# Editing a helical minibinder against a Bacteroidota carboxypeptidase regulatory-like domain

The target is a carboxypeptidase regulatory-like domain-containing protein from Bacteroidota, and the starting design is a 64-residue, three-helix minibinder.

Target sequence: MKFARFTSFLMIFASAILFSSCEKEGVGGKNTLNIFVNHHNQAIPHAVVYIKYGQKEFPGEESNNYDQNITCDSNGEAKIENLRKGHYYLYSRGYDESIEMAVTGGVPVEIRQKSGEKSVNLPVTEEH

Starting design: MKIRKEDLSPEELEEFEKFLRRTYEFIKKINGNFDLTYEEFKEKHGSHSYEMFERFYEYKKRKQ

A model of the two together, with the target as the first chain:
């Protein structure tokens, strides 16, 4: 009886299925998002940008809703590298020093190609 | 931009320092990964902060 060969096939198939389900949106690709966080086209320096993989709708205000975050530079610019193609949601929280108020905003982003760079305008507005 | 550091009175410079400090503290509060010291922030942000301070000062004037 050759049960060991069947068992090996099942383990190989199970491993392949698990690896395939890990090949969705996220890190592991060749795409870069170049993000500009602004309030009325005025840069929001040092804003935080949250990204949710595989999401088209606003996932919420809590940082735990997102897969990673990055900090913008003094020009309100941030770069997220090595992304696979697909759908993402970007959420930003910042401080508009000209009015001394917290600002937030969010945008959906779609990456349609396997590699390249995409510029993202991320407008924010006063928290309510 | 019309406002420069040389154009500020001692009182206005004190208000500007408070403005910079408040800006720095708020950014640190909302961004837990923000790792600049206050002195590094001032060096990198200085000219931009003067521009934003001008807008804030003009906003306050309209509210008088």

Binder helix 1 lies along the target's R93–Y95 strand and reaches E97, E100 and A102. The following binder loop hydrogen-bonds to target H46, N69 and T71. Helix 2 meets target P45, H46 and E97, while helix 3 covers Q42, P45 and the loop around S98.

Every structure and binding outcome here is predicted from a modeled interface, not measured. Each variant is compared with the baseline, the best design up to that point. Edited positions always belong to the binder.

## 1. I30L+N31D

I30, in helix 1, rests on target R93, G94 and Y95. Loop residue N31 touches target V48 and hydrogen-bonds to T71 and the H46 backbone. Predicted affinity falls sharply, and no reliable pose emerges. Aspartate cannot donate hydrogen bonds as asparagine does, and leucine branches differently from isoleucine, so either edit could be responsible.

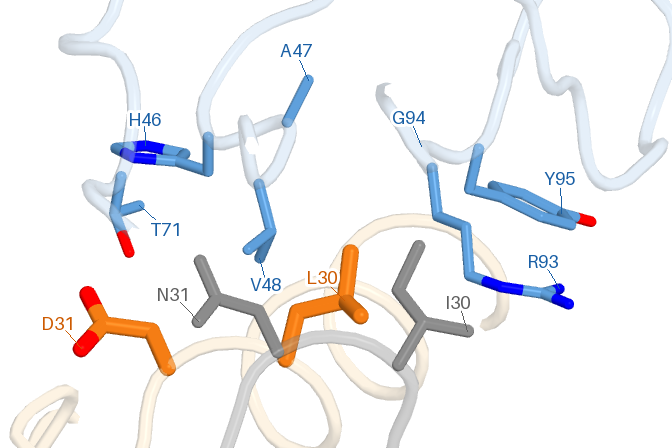
I30L+N31D near target H46, T71 and R93–Y95, with old side chains gray, new ones orange and target residues blue. In every panel, a dashed line is a polar contact in that particular model; the text goes by what most predictions agree on, which may be fewer bonds.

## 2. I30V

This edit shortens the isoleucine lying against target R93–Y95 by one carbon. The variant ranks far worse and cannot be placed with confidence. Valine keeps the β-branch, so the fit probably depends on isoleucine's full reach.

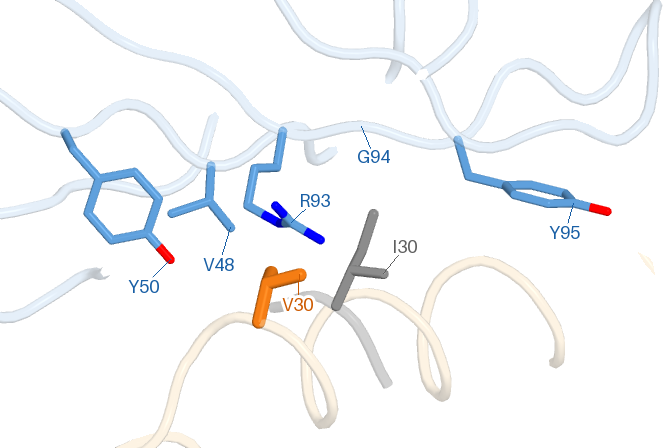
I30V beside target V48 and R93–Y95.

## 3. R55K

R55, in helix 3, hydrogen-bonds to target Q42 and leans on Q42 and S98. Predicted affinity is essentially unchanged, and the baseline stays. Lysine keeps the bond to Q42 but gives up the packing. Elsewhere, binder F19 reaches target E100 and binder H45 bonds to target H46, which may offset that loss.

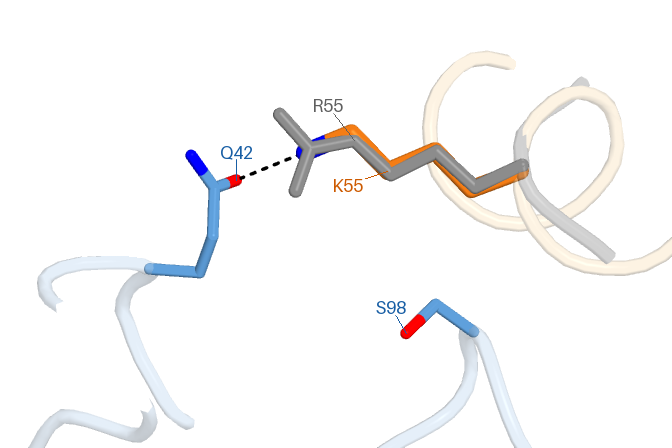
R55K with target Q42 and S98.

## 4. F19T

The F19 ring, in helix 1, lies against target E97. Threonine brings a predicted loss and an uncertain pose. A small, β-branched residue likely covers less of the glutamate and suits a helix less well.

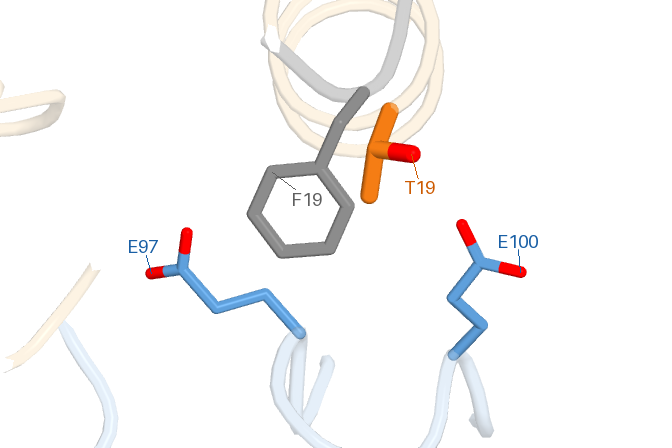
F19T near target E97 and E100.

## 5. M52N+R55S

In helix 3, M52 contacts target E97 and S98, and R55 engages Q42 and S98. The pair is predicted to destabilize the complex severely, leaving no dependable pose. Both replacements are short and polar, and may simply fail to reach the target loops.

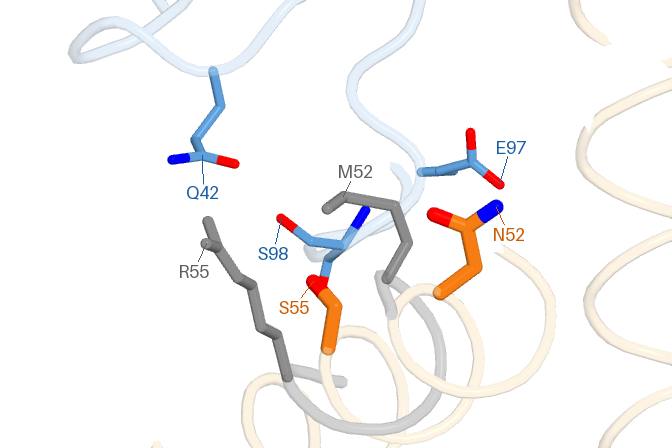
M52N+R55S facing target Q42, E97 and S98.

## 6. N31Y+H45R

N31 bonds to target T71 and the H46 backbone. Binder H45, in helix 2, sits on target P45 and bonds to E97. The result is a large predicted loss, with the binder's placement unresolved. Tyrosine may be too bulky for the asparagine's niche, though the arginine could also be at fault.

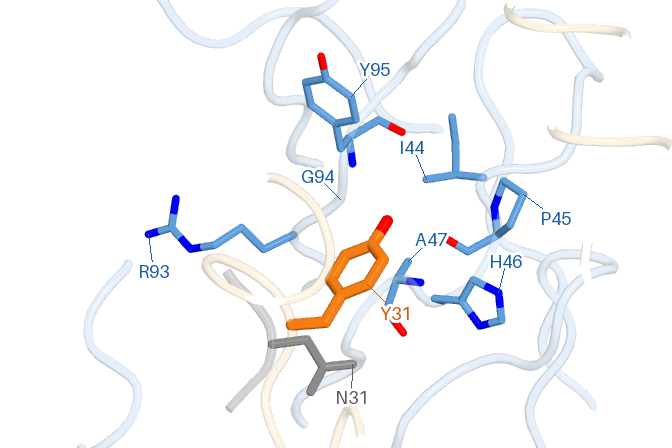
N31Y near target P45, H46 and R93–Y95.

## 7. F19I+H45N

Both original residues meet target E97, F19 by packing and H45 by a hydrogen bond. This variant ranks far worse and has no convincing pose. Removing both rings may leave E97 poorly supported, but their contributions cannot be separated.

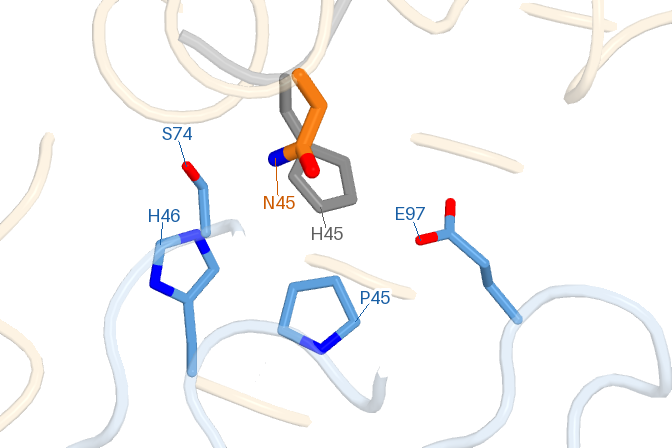
H45N near target P45, H46, S74 and E97.

## 8. F19Y+N31K

F19 covers target E97, while N31 links the binder loop to target H46 and T71. Together the edits are predicted to diminish binding greatly, and the docking is uncertain. Lysine is unlikely to reproduce a short amide's hydrogen-bond geometry, and the tyrosine hydroxyl may add its own cost.

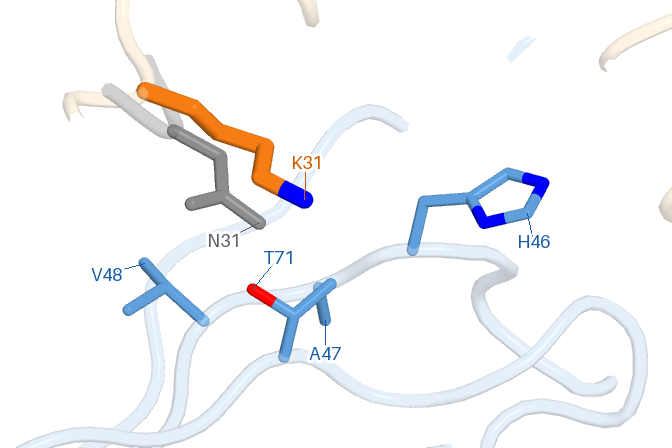
N31K beside target H46, V48 and T71.

## 9. F19Y+F34D

The edit next to target E97 now accompanies one at F34, a loop residue resting on target H46. Predicted affinity falls steeply, with no trustworthy pose. Aspartate replaces a nonpolar ring with a small charge, a plausible cause, although F19Y is never tested alone.

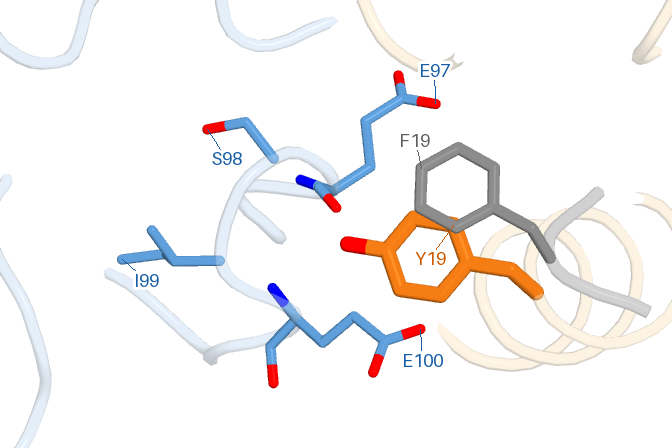
F19Y alongside target E97–E100.

## 10. R22W+F34Y

R22, in helix 1, forms a salt bridge with target E100, and F34 lies against target H46. The predicted loss is large and the pose unreliable. Tryptophan cannot supply the charge that pairs with E100, while the effect of the added hydroxyl at 34 remains unknown.

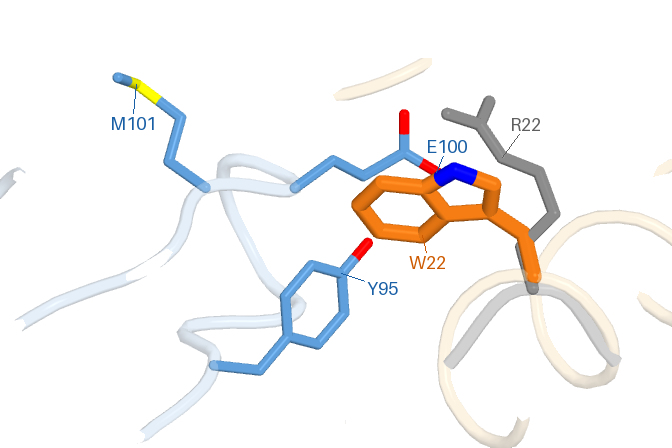
R22W near target Y95, E100 and M101.

## 11. T23A+R55K

T23, in helix 1, is tucked against target Y95 and E97, and R55 contacts Q42 and S98. Predicted affinity rises sharply, and this variant becomes the baseline with both edits carried forward.

A23 touches the same target residues as the threonine. K55 bonds to Q42 and brushes S98. Binder F19 gains contact with target E100, and binder H45 both packs against and bonds to target H46.

Since R55K alone makes little predicted difference, T23A is the likely driver, possibly helped by the lysine. Alanine favors a helix and may let this one seat more snugly without burying a hydroxyl.

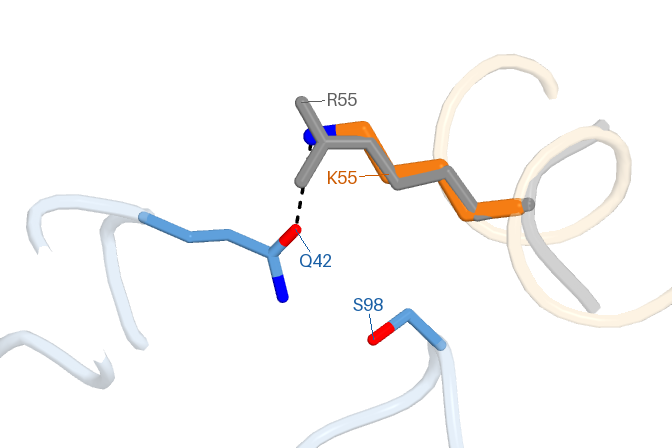
R55K next to target Q42 and S98.

## 12. N33D

Loop residue N33 hydrogen-bonds to target N69. The variant ranks far worse than the new baseline. D33 loses that bond and only grazes N69 and T71. The shape is nearly the same, so the missing donor or the added negative charge probably explains the result.

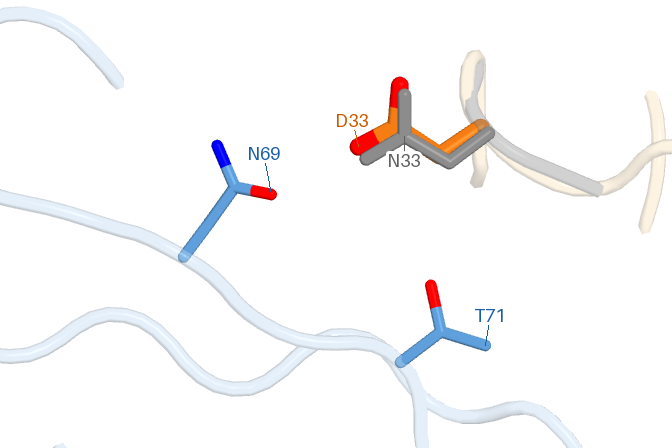
N33D with target N69 and T71.

## 13. I30F+S49D

In this baseline, I30 contacts target G94, and S49 in helix 3 hydrogen-bonds to target E97. The combination is predicted to destabilize the complex strongly, and no pose is well supported. Aspartate would put like charges together at E97, and phenylalanine may crowd the strand.

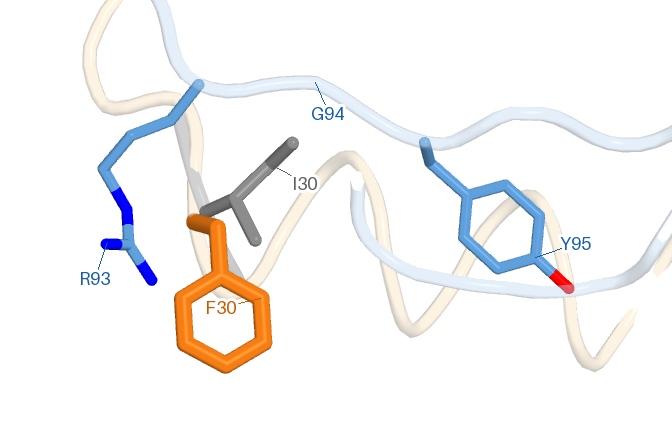
I30F against target R93–Y95.

## 14. F34N+F56Y

F34 leans on target H46, and F56 in helix 3 lies across target S98 and E100. Predicted affinity falls a long way, and the binding mode is uncertain. Both edits make nonpolar contacts more polar, and asparagine also removes a ring, so either could weaken the packing.

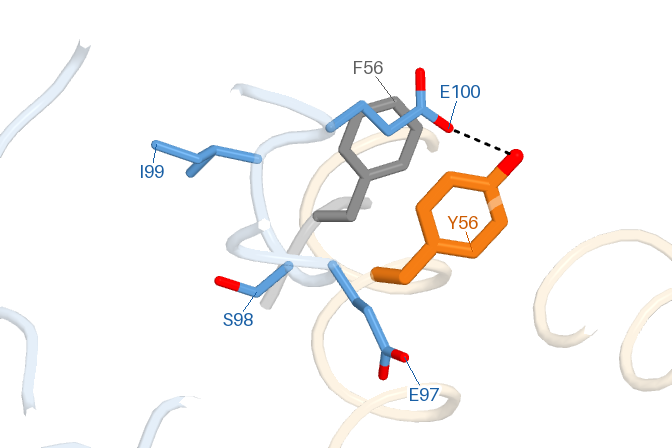
F56Y beside target E97–E100.

## 15. N31I+F56M

N31 touches target V48 and bonds to H46 and T71, while F56 covers S98 and E100. A large predicted loss follows, without a credible pose. Isoleucine's side chain cannot hydrogen-bond, and methionine lacks a flat aromatic face. Every variant that replaces N31 ranks far worse, but each carries a second edit.

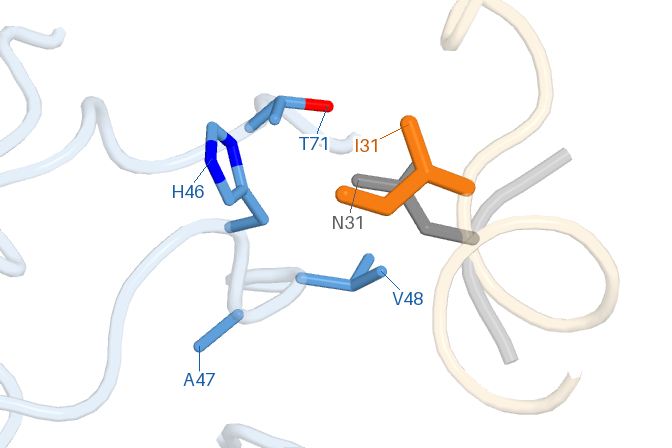
N31I near target H46, V48 and T71.

## 16. R22K+L36H

R22 pairs with target E100, whereas loop residue L36 makes only glancing contact with target H46. These edits are predicted to diminish binding markedly, and the pose is in doubt. Lysine keeps the charge, so the contacts offer no clear explanation. Arginine's geometry may matter, or L36 may support the binder's own fold.

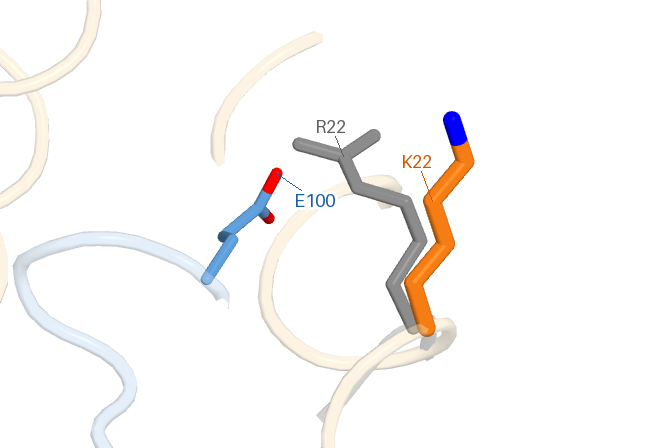
R22K opposite target E100.

## 17. A23R

A23 sits against target Y95 and E97. With arginine there, the variant ranks far worse and finds no secure placement. Despite the nearby negative charge, the site probably has too little room, consistent with alanine's apparent advantage over threonine.

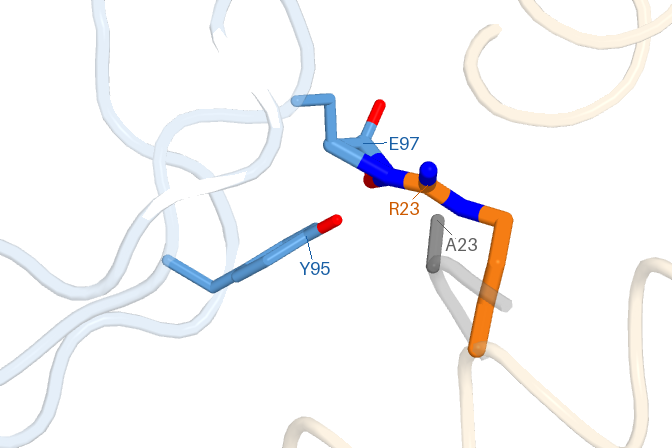
A23R near target Y95 and E97.

## 18. S49H

S49 offers its hydroxyl to target E97. Histidine is predicted to boost binding, and the variant becomes the baseline. H49 keeps the hydrogen bond, while binder I27 loses contact with target Y95. The contacts alone do not explain the gain, though the longer side chain may meet E97 at a better angle.

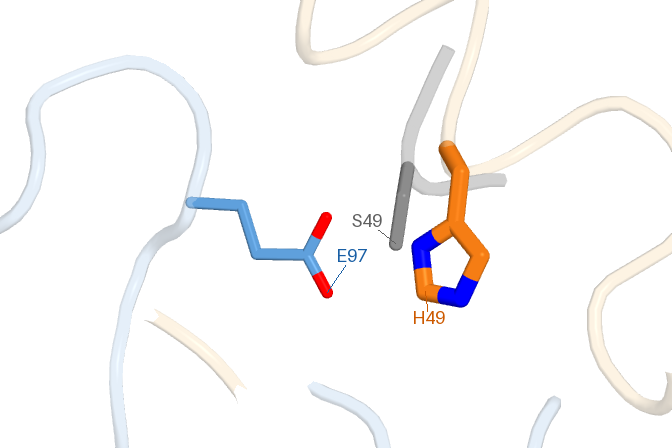
S49H with target E97.

## What this target wants from a binder

The best design overall carries T23A+S49H+R55K. It ranks far better than the start, and its predicted interface is confident.

Final design: MKIRKEDLSPEELEEFEKFLRRAYEFIKKINGNFDLTYEEFKEKHGSHHYEMFEKFYEYKKRKQ

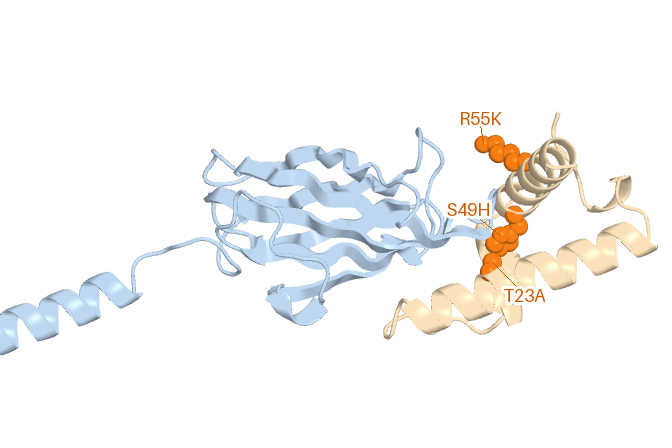
The whole final complex, with the target pale blue, the binder pale orange and side chains that differ from the start as orange spheres.

Along helix 1, the predictions favor a small residue at 23 against target Y95 and E97, isoleucine at 30 against R93 and G94, and phenylalanine at 19 over E97 and E100. Valine at 30, threonine at 19 and arginine at 23 each bring a predicted loss on their own.

At the polar contacts, the predictions favor a neutral amide at 33 for target N69 and histidine at 49 for E97. Either lysine or arginine at 55 can bond to target Q42.

Binder R22, N31, F34, H45, M52 and F56 are only ever changed in pairs, so the case for keeping each is less direct. Together they supply a positive charge for target E100, hydrogen bonds and ring contacts around H46 and T71, and nonpolar cover for the S98 loop. F26, F41 and H48 also contact the target but are untested.

The predictions argue against adding bulk at 23 or 30, shrinking the nonpolar contacts, and putting aspartate where an amide or hydroxyl now makes a hydrogen bond.